# Antibody mutations at a helical site on an MmcQ/YjbR protein

A glutamate projected from one helix of the target, an MmcQ/YjbR family DNA-binding protein from Planctomycetota, toward the heavy chain of an antibody Fv. Around it lay leucines, phenylalanines and polar side chains, mostly on helices. Every structure here, and every verdict on binding, came from computation rather than measurement.

Target: MSPSAYRKLALALPETIEHEHMGHPDFRVGGRIFATLRPDAGLGMVRLFPAQQAEFVTQAPKVFSPVPGGWGQRGATYILLKPARAASVKAALLTAWLNTAPAKLIKKFQSGQ

Starting antibody: VH: QVQLQESGPGLVAPSQSLSITCTVSGFSLSVFGVNWVRQPPGKGLEWLGMILALGSTSYNSALKSRLSISKDNSKSQVFLKMNSLHTDDTARYYCARLIFRGFDYWGQGTTLTVSS VL: DIVLTQSPASLSASVGETVTITCRASGNIYKYLAWYQQKQGKSPQLLVYYADNLEDGVPSRFSGSGSGTQYSLKINSLQPDDFGSYYCQHIYSAPLTFGGGTKLEIK

A model of the two together, with the target as the first chain:
């Protein structure tokens, strides 16, 4: 998928706000980053738990990989956008959003399901 | 409201197999993972395994050869199967929802007794 | 597998005292550590997440701390309602192991 499509998927999550620092968009909920985008590299990044990261990497190793170093050890996960399918990216972004969103917002999201 | 409820056979003979069902409501199994935990009488909590949103499973290392976890997202059910039961498997069995905070919602648990 | 060593295994204290329970991990868990309270005959309840954050509705006399491999739960001004068992758990990587538990008895 394109970086533009990834950006649209991230912003579709409730109360998501885009910030930009040095040409690298980040996506926040409740003031905290849950995802980033590097358009020049064709990479997304989502903040997962290590157990969640392992699930995504195992299911789609050509798309998902740990960020190198300490960030990856704590669950930060790259998404290679070119081969990525919308369903997989939506699942990863929703998972990261749920890890980061305030509890009150998560409850509101659940009741709307 | 988020709820989890375990249901199982109550009493099973040794060497038989166990099947316990966790029925969930108020959240989607396609979004949240579910974990199984047991507690023998008078003893501590033991993590058994989990099934995550995409269907990946992980198991307690000592019990892995005897455990299987599966789910049916459309029925909102998670299944625990355990083969080759011993009397030491007598415990209260819980299912719990996993989020970044840990296990935020737990079922009431169901008691399994393994006895001849 | 990461092993959690919880201590003490049991503890008796009077109302109004301050108690501390410790949890040591066999490897770095990066604050992916939760604390649970279990009252007799009930399911466990989440108290503390990410080592030092209180779950909604938990009294402020509870506090968690730690990083790396060393973590603790502190209960100030112990109340009768605090009687029960306490467990640490890590959610860093599978298996998501529990500590051995601490039985807190009120004198």
């Amino acid at each position: 998928m394109s970086p533009s499509a990834y950006r649209k998927l991230a912003l579709a999550l409730p109360e998501t706000i885009e910030h930009e620092h040095m040409g690298h968009p980040d996506f926040r909920v409740g003031g905290r980053i849950f995802a980033t985008l590097r358009p020049d590299a064709g990479l997304g990044m989502v903040r997962l738990f290590p157990a969640q990261q392992a699930e995504f990497v195992t299911q789609a190793p050509k798309v998902f990989s740990p960020v190198p170093g300490g960030w990856g050890q704590r669950g930060a996960t790259y998404i290679l956008l070119k081969p990525a399918r919308a369903a997989s990216v939506k699942a990863a972004l929703l998972t990261a959003w749920l890890n980061t969103a305030p509890a009150k917002l998560i409850k509101k999201f659940q009741s709307g399901q | 409201q988020v709820q989890l409820q375990e249901s199982g056979p109550g009493l099973v003979a040794p060497s038989q197999s166990l099947s316990i069902t966790c029925t969930v409501s108020g959240f989607s199994l396609s979004v949240f993972g579910v974990n199984w935990v047991r507690q023998p009488p008078g003893k501590g909590l033991e993590w058994l395994g989990m099934i995550l949103a995409l269907g990946s499973t992980s198991y307690n290392s000592a019990l892995k050869s005897r455990l299987s976890i599966s789910k049916d997202n459309s029925k909102s059910q998670v299944f625990l199967k355990m083969n080759s039961l011993h009397t030491d498997d007598t415990a209260r069995y819980y299912c719990a929802r996993l989020i970044f905070r840990g296990f935020d919602y737990w079922g009431q648990g169901t008691t399994l007794t393994v006895s001849s | 597998d990461i092993v959690l060593t919880q201590s003490p295994a049991s503890l008796s204290a009077s109302v109004g005292e301050t108690v501390t329970i410790t949890c040591r991990a066999s490897g770095n868990i990066y604050k992916y550590l939760a604390w649970y309270q279990q009252k007799q005959g009930k399911s466990p309840q989440l108290l503390v997440y990410y080592a030092d954050n209180l779950e909604d509705g938990v009294p402020s006399r509870f506090s968690g701390s730690g990083s790396g491999t060393q973590y603790s739960l502190k209960i100030n001004s112990l109340q009768p309602d605090d009687f029960g068992s306490y467990y640490c758990q890590h959610i860093y990587s599978a298996p998501l192991t529990f500590g051995g538990g601490t039985k807190l008895e009120i004198k």

The prefixes H: and L: mark the antibody's heavy and light chains, and target residues have none. Numbering is sequential along each chain.

Initially, CDR-H2 gathered around the glutamate, E55. CDR-H1 met L94 and L98, CDR-H3 reached F49 and N99, and light-chain tyrosines faced F49, P50, Q73 and R74.

## H:L54->D/H:F100->M/L:Y92->K

H:L54, in CDR-H2, lay against E55, F56 and Q59, with backbone hydrogen bonds to E55 and Q59. H:F100 in CDR-H3 touched F49 and N99, while L:Y92 in CDR-L3 met P50 and bonded to the Q73 backbone.

The design ranked far lower than the start and yielded no reliable complex. An aspartate beside E55 may have been repelled, although any of the mutations could have contributed.

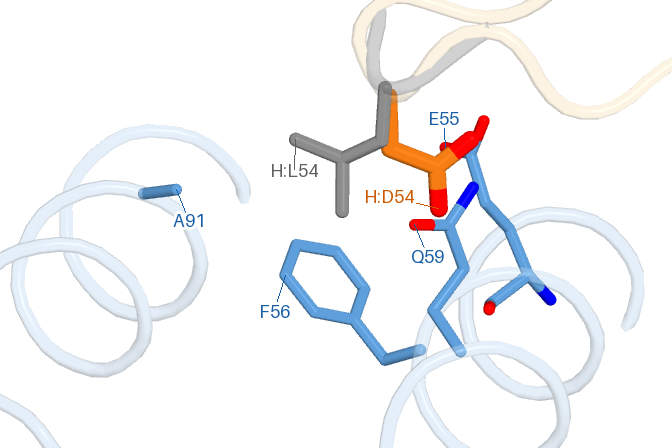
H:L54->D is laid onto the earlier pose near E55, F56 and Q59, with the old side chain gray, the new one orange and target residues blue. The close-ups each come from a single predicted structure, whose polar contacts are dashed; the text counts only contacts that most of the models share.

## H:S56->H/L:Y32->F

H:S56 of CDR-H2 hydrogen-bonded to E55 through both side chain and backbone. L:Y32 of CDR-L1 rested on F49 and P50 and bonded to the R74 backbone.

The pair was predicted to be harmless. Those hydrogen bonds disappeared, but histidine still touched E55, and phenylalanine met F49, P50 and R74. The retained packing may have sufficed.

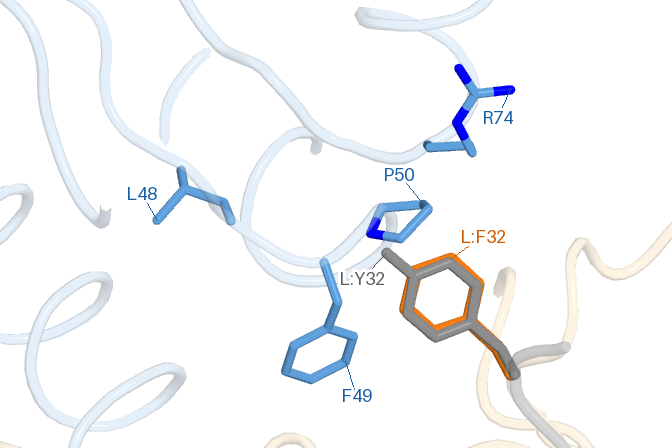
L:Y32->F is shown with F49, P50 and R74.

## H:A53->P/H:F100->Q/H:R101->K

H:A53 in CDR-H2 only grazed E55. In CDR-H3, H:F100 lay against F49 and N99, and H:R101 brushed A103.

This combination ranked lower. Each replacement kept its predecessor's partners, so the contacts did not explain the decline.

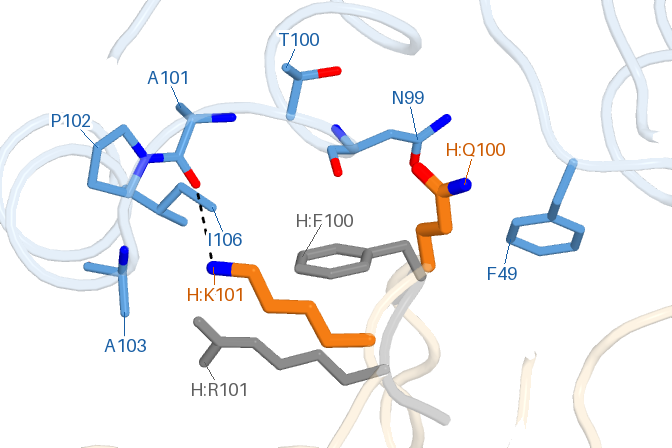
H:F100->Q/H:R101->K is shown near F49, N99 and A103.

## L:Y32->M/L:Y92->I

Both tyrosines touched P50 and bonded to the target's backbone, L:Y32 at R74 and L:Y92 at Q73. L:Y32 also met F49.

The ranking stayed about level. Methionine kept only F49, isoleucine scarcely reached P50, and the antibody shifted. H:F100 exchanged N99 for Q52, and H:R101 gained a hydrogen bond to the A101 backbone, perhaps offsetting the light chain's losses.

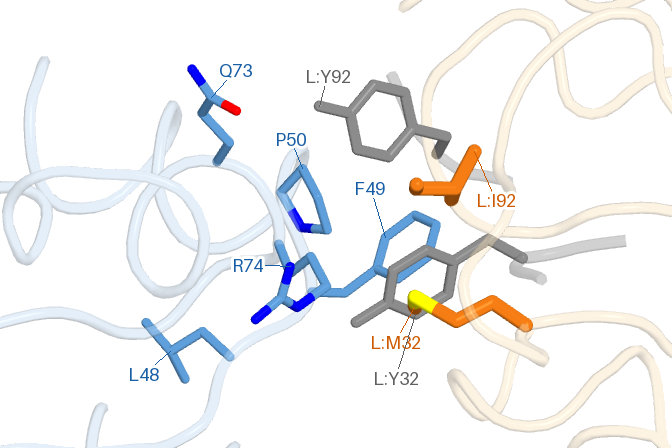
L:Y32->M/L:Y92->I is shown with F49, P50, Q73 and R74.

## H:S56->R

The serine's hydroxyl and backbone both bonded to E55.

Arginine was predicted to be harmless, with no clear gain. It preserved the backbone bond and lay against A54 and E55, but formed no salt bridge. Placing a positive charge near the glutamate was apparently not enough to help.

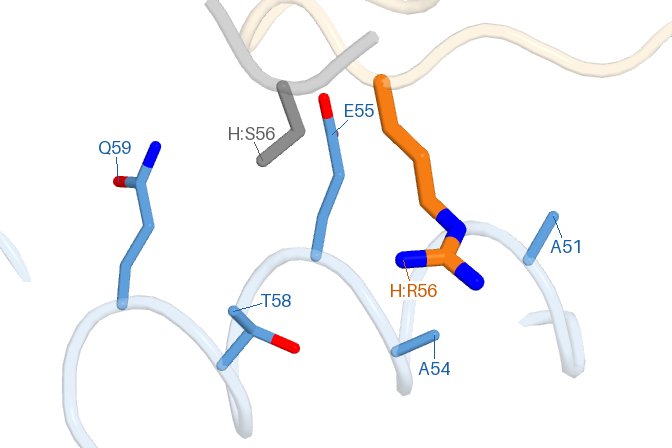
H:S56->R is shown beside A54 and E55.

## H:L52->H/L:Y32->T

H:L52 in CDR-H2 leaned on E55, while L:Y32 covered F49 and P50 and bonded to the R74 backbone.

Together the mutations were predicted to be very harmful, and the antibody could not be placed with confidence. Histidine may have fitted poorly beside E55, or threonine may have been too short to replace the ring.

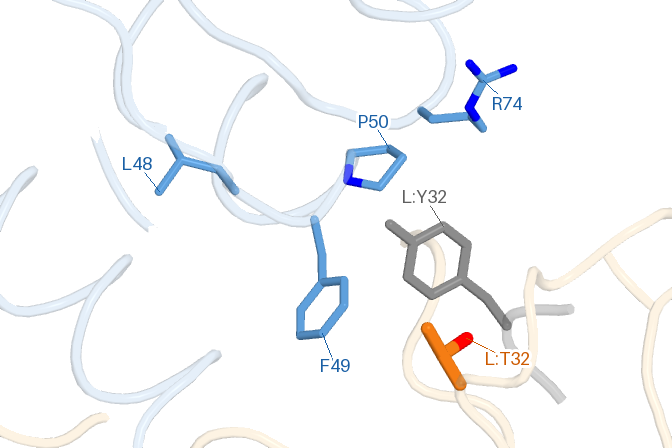
L:Y32->T is shown near F49, P50 and R74.

## H:L54->N

The leucine nestled against E55, F56 and Q59, its backbone bonding to E55 and Q59.

This single mutation ranked far lower. Asparagine made only a glancing contact with Q59, and H:S56 lost its backbone bond to E55. A new backbone bond between L:Y92 and A51 did not compensate. The residues are similar in size, suggesting that leucine's nonpolar surface helped seat the whole loop.

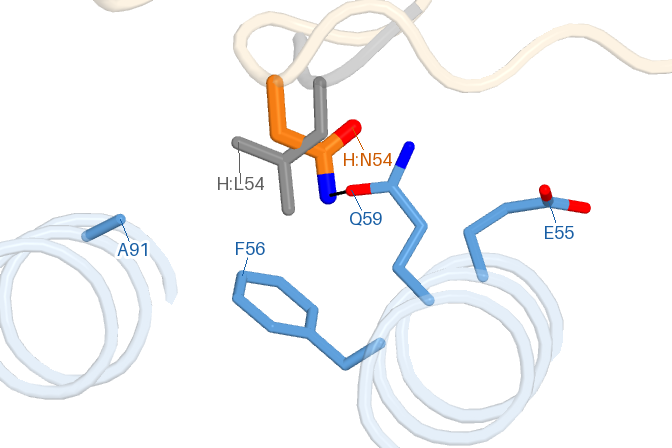
H:L54->N is shown with E55, F56 and Q59.

## H:V31->L/H:F32->Y

In CDR-H1, H:V31 touched L94 and H:F32 touched L98.

The design ranked higher and replaced the start as the best design so far. The longer leucine reached both L94 and L98, the tyrosine hydrogen-bonded to Q110, and L:Y30 gained contact with Q73. Broader hydrophobic coverage and the added polar bond were both plausible causes, but neither mutation was tried alone.

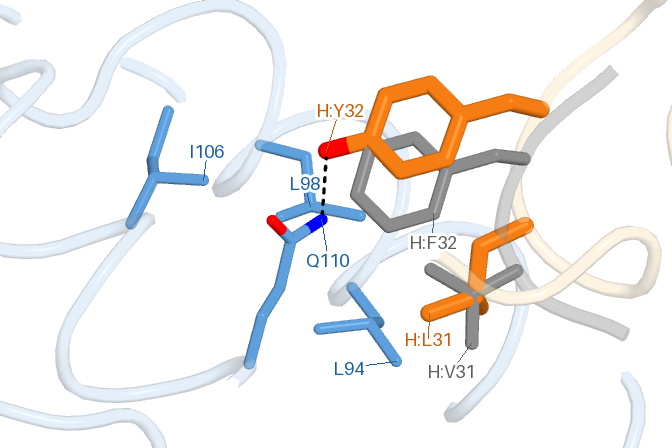
H:V31->L/H:F32->Y is shown with L94, L98 and Q110.

## H:L54->G/L:Y32->N

H:L54 still rested on E55, F56 and Q59. L:Y32 contacted F49, P50 and R74, including the R74 backbone.

The pair ranked far below the best design so far, and no dependable pose emerged. Removing the leucine side chain and the aromatic ring probably stripped packing from both sides of the interface.

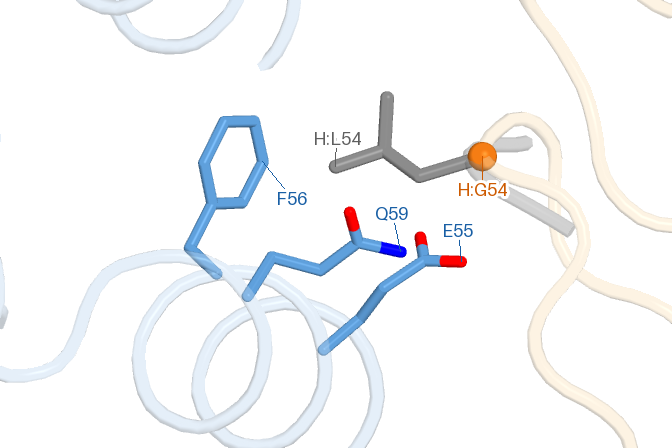
H:L54->G is laid onto the earlier pose beside E55, F56 and Q59.

## H:G26->P/H:L54->Y/H:F100->V

H:G26 in CDR-H1 lay at the fringe, just reaching Q110. H:L54 met E55, F56 and Q59, and H:F100 met F49 and N99.

These mutations were predicted to be strongly harmful, leaving the binding mode uncertain. Tyrosine may have been too bulky for the leucine's place, though the proline or valine could also have been responsible.

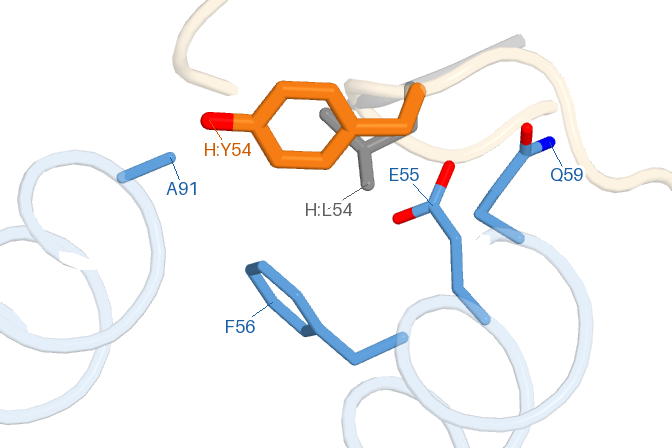
H:L54->Y is shown near E55, F56 and Q59.

## H:A53->D/H:S56->A/H:F100->W

H:A53 skimmed E55, H:S56 hydrogen-bonded to it, and H:F100 sat against F49 and N99.

The result ranked far lower and gave no trustworthy complex. Aspartate added negative charge near E55 while alanine removed a bonding hydroxyl, a plausibly poor pairing. Crowding by tryptophan was another possibility.

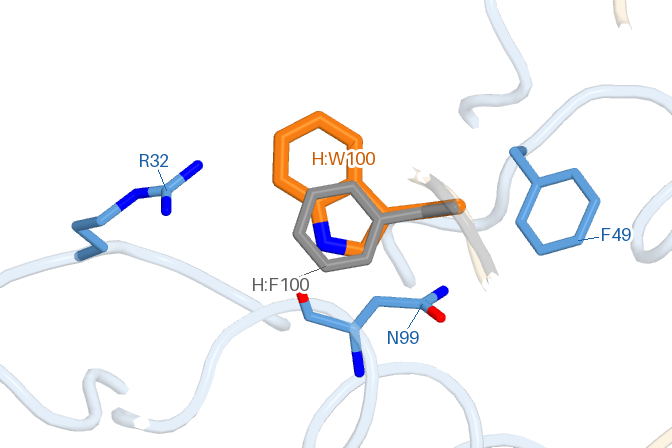
H:F100->W is laid onto the earlier pose near R32, F49 and N99.

## H:A53->Q

The small alanine had only marginal contact with E55.

Glutamine was predicted to be very helpful, and this became the best design so far. Its backbone bonded to E55 and its side chain to T95, although H:L54 lost its backbone bond to Q59. The long, neutral amide probably succeeded by tying CDR-H2 to a second helix. Because the mutation stood alone, the gain could be assigned to it.

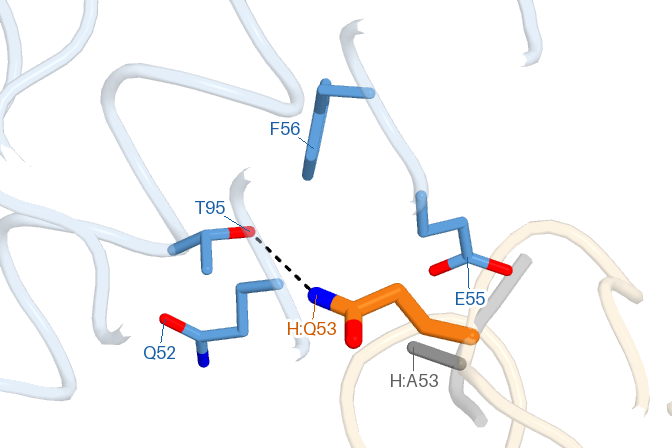
H:A53->Q is shown with Q52, E55, F56 and T95.

## H:L54->H/L:Y30->F

H:L54 retained its packing against E55, F56 and Q59 and its backbone bond to E55. L:Y30 in CDR-L1 touched Q73 and R74 and hydrogen-bonded to Q73.

The ranking fell steeply, with no credible placement of the antibody. A polar ring may have been a poor substitute for leucine, though phenylalanine also lacked the hydroxyl needed to bond with Q73.

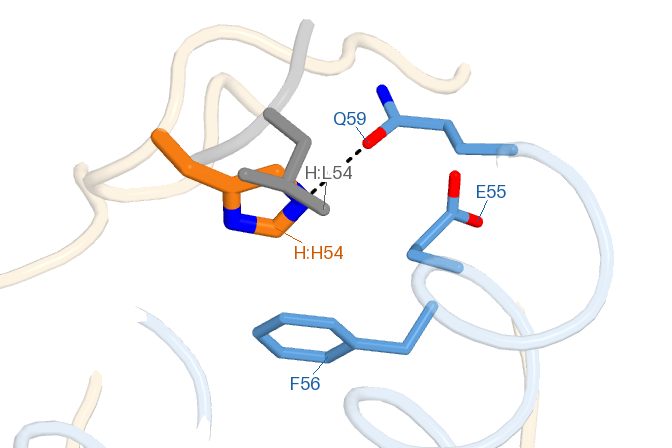
H:L54->H is shown beside E55, F56 and Q59.

## H:L54->N/H:F100->Y

H:L54 lay along E55, F56 and Q59, while H:F100 contacted F49 and N99.

The pair was predicted to be very harmful, and its pose remained unresolved. Asparagine alone had already caused a large drop, so it was the likelier cause, even in this improved background.

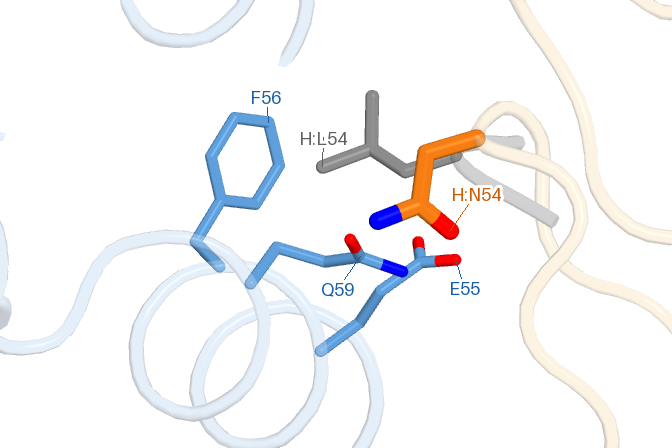
H:L54->N is laid onto the earlier pose with E55, F56 and Q59.

## H:I99->T/H:F100->E/L:Y32->F

In CDR-H3, H:I99 brushed F49 and H:F100 lay against F49 and N99. L:Y32 met P50 and R74 and bonded to the R74 backbone.

The design ranked higher and was carried forward. Threonine and glutamate kept their predecessors' partners, and phenylalanine retained the packing without the hydrogen bond. These contacts did not account for the gain, and no single mutation could be credited.

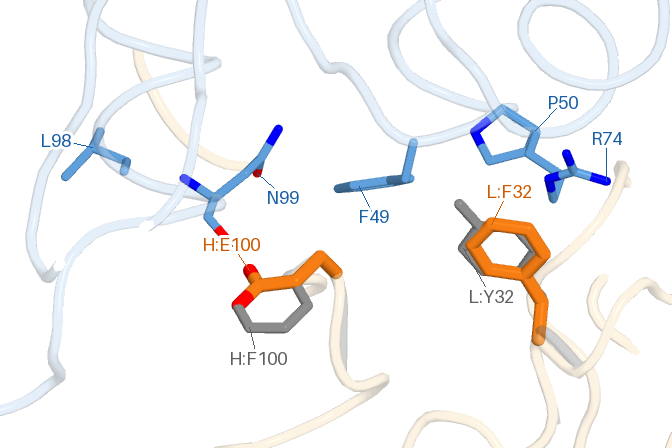
H:F100->E/L:Y32->F is shown with F49, P50, R74 and N99.

## What the predictions favored

The best design overall carried H:V31->L/H:F32->Y/H:A53->Q/H:I99->T/H:F100->E/L:Y32->F. It ranked far higher than the start, with a confidently predicted interface.

Final antibody: VH: QVQLQESGPGLVAPSQSLSITCTVSGFSLSLYGVNWVRQPPGKGLEWLGMILQLGSTSYNSALKSRLSISKDNSKSQVFLKMNSLHTDDTARYYCARLTERGFDYWGQGTTLTVSS VL: DIVLTQSPASLSASVGETVTITCRASGNIYKFLAWYQQKQGKSPQLLVYYADNLEDGVPSRFSGSGSGTQYSLKINSLQPDDFGSYYCQHIYSAPLTFGGGTKLEIK

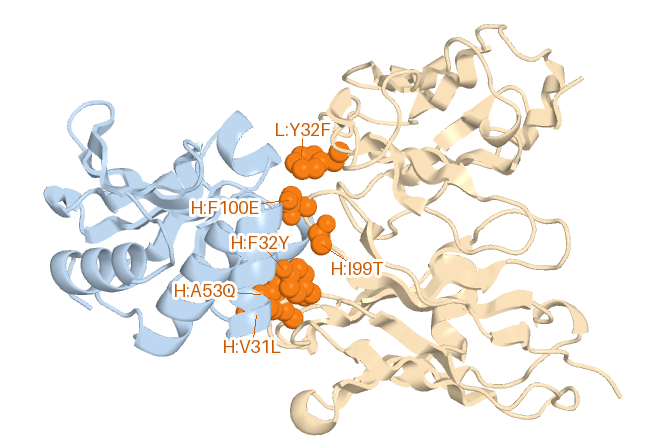
The final complex is shown with the target pale blue, the antibody pale orange and the mutated side chains as orange spheres.

The predictions favored a CDR-H2 whose backbone bonded to E55, with nonpolar leucine at H:54 against F56 and Q59 and neutral glutamine at H:53 reaching T95. In CDR-H1, they favored leucine at H:31 over L94 and L98, paired with tyrosine at H:32 reaching Q110.

Other positions appeared more tolerant. H:56 accepted serine, histidine or arginine. H:100 did not require a ring, since glutamate also lay against F49 and N99. At L:32, phenylalanine covered P50 and R74 without a hydroxyl, and methionine was tolerated in a shifted pose. Tyrosines at L:30 and L:92 supplied the final bonds to Q73.

The clearest thing to avoid was replacing H:L54, as every design that did so ranked far lower. Aspartate near E55 and short polar residues at L:32 also accompanied large predicted losses, but only in combinations, so the case against them was weaker.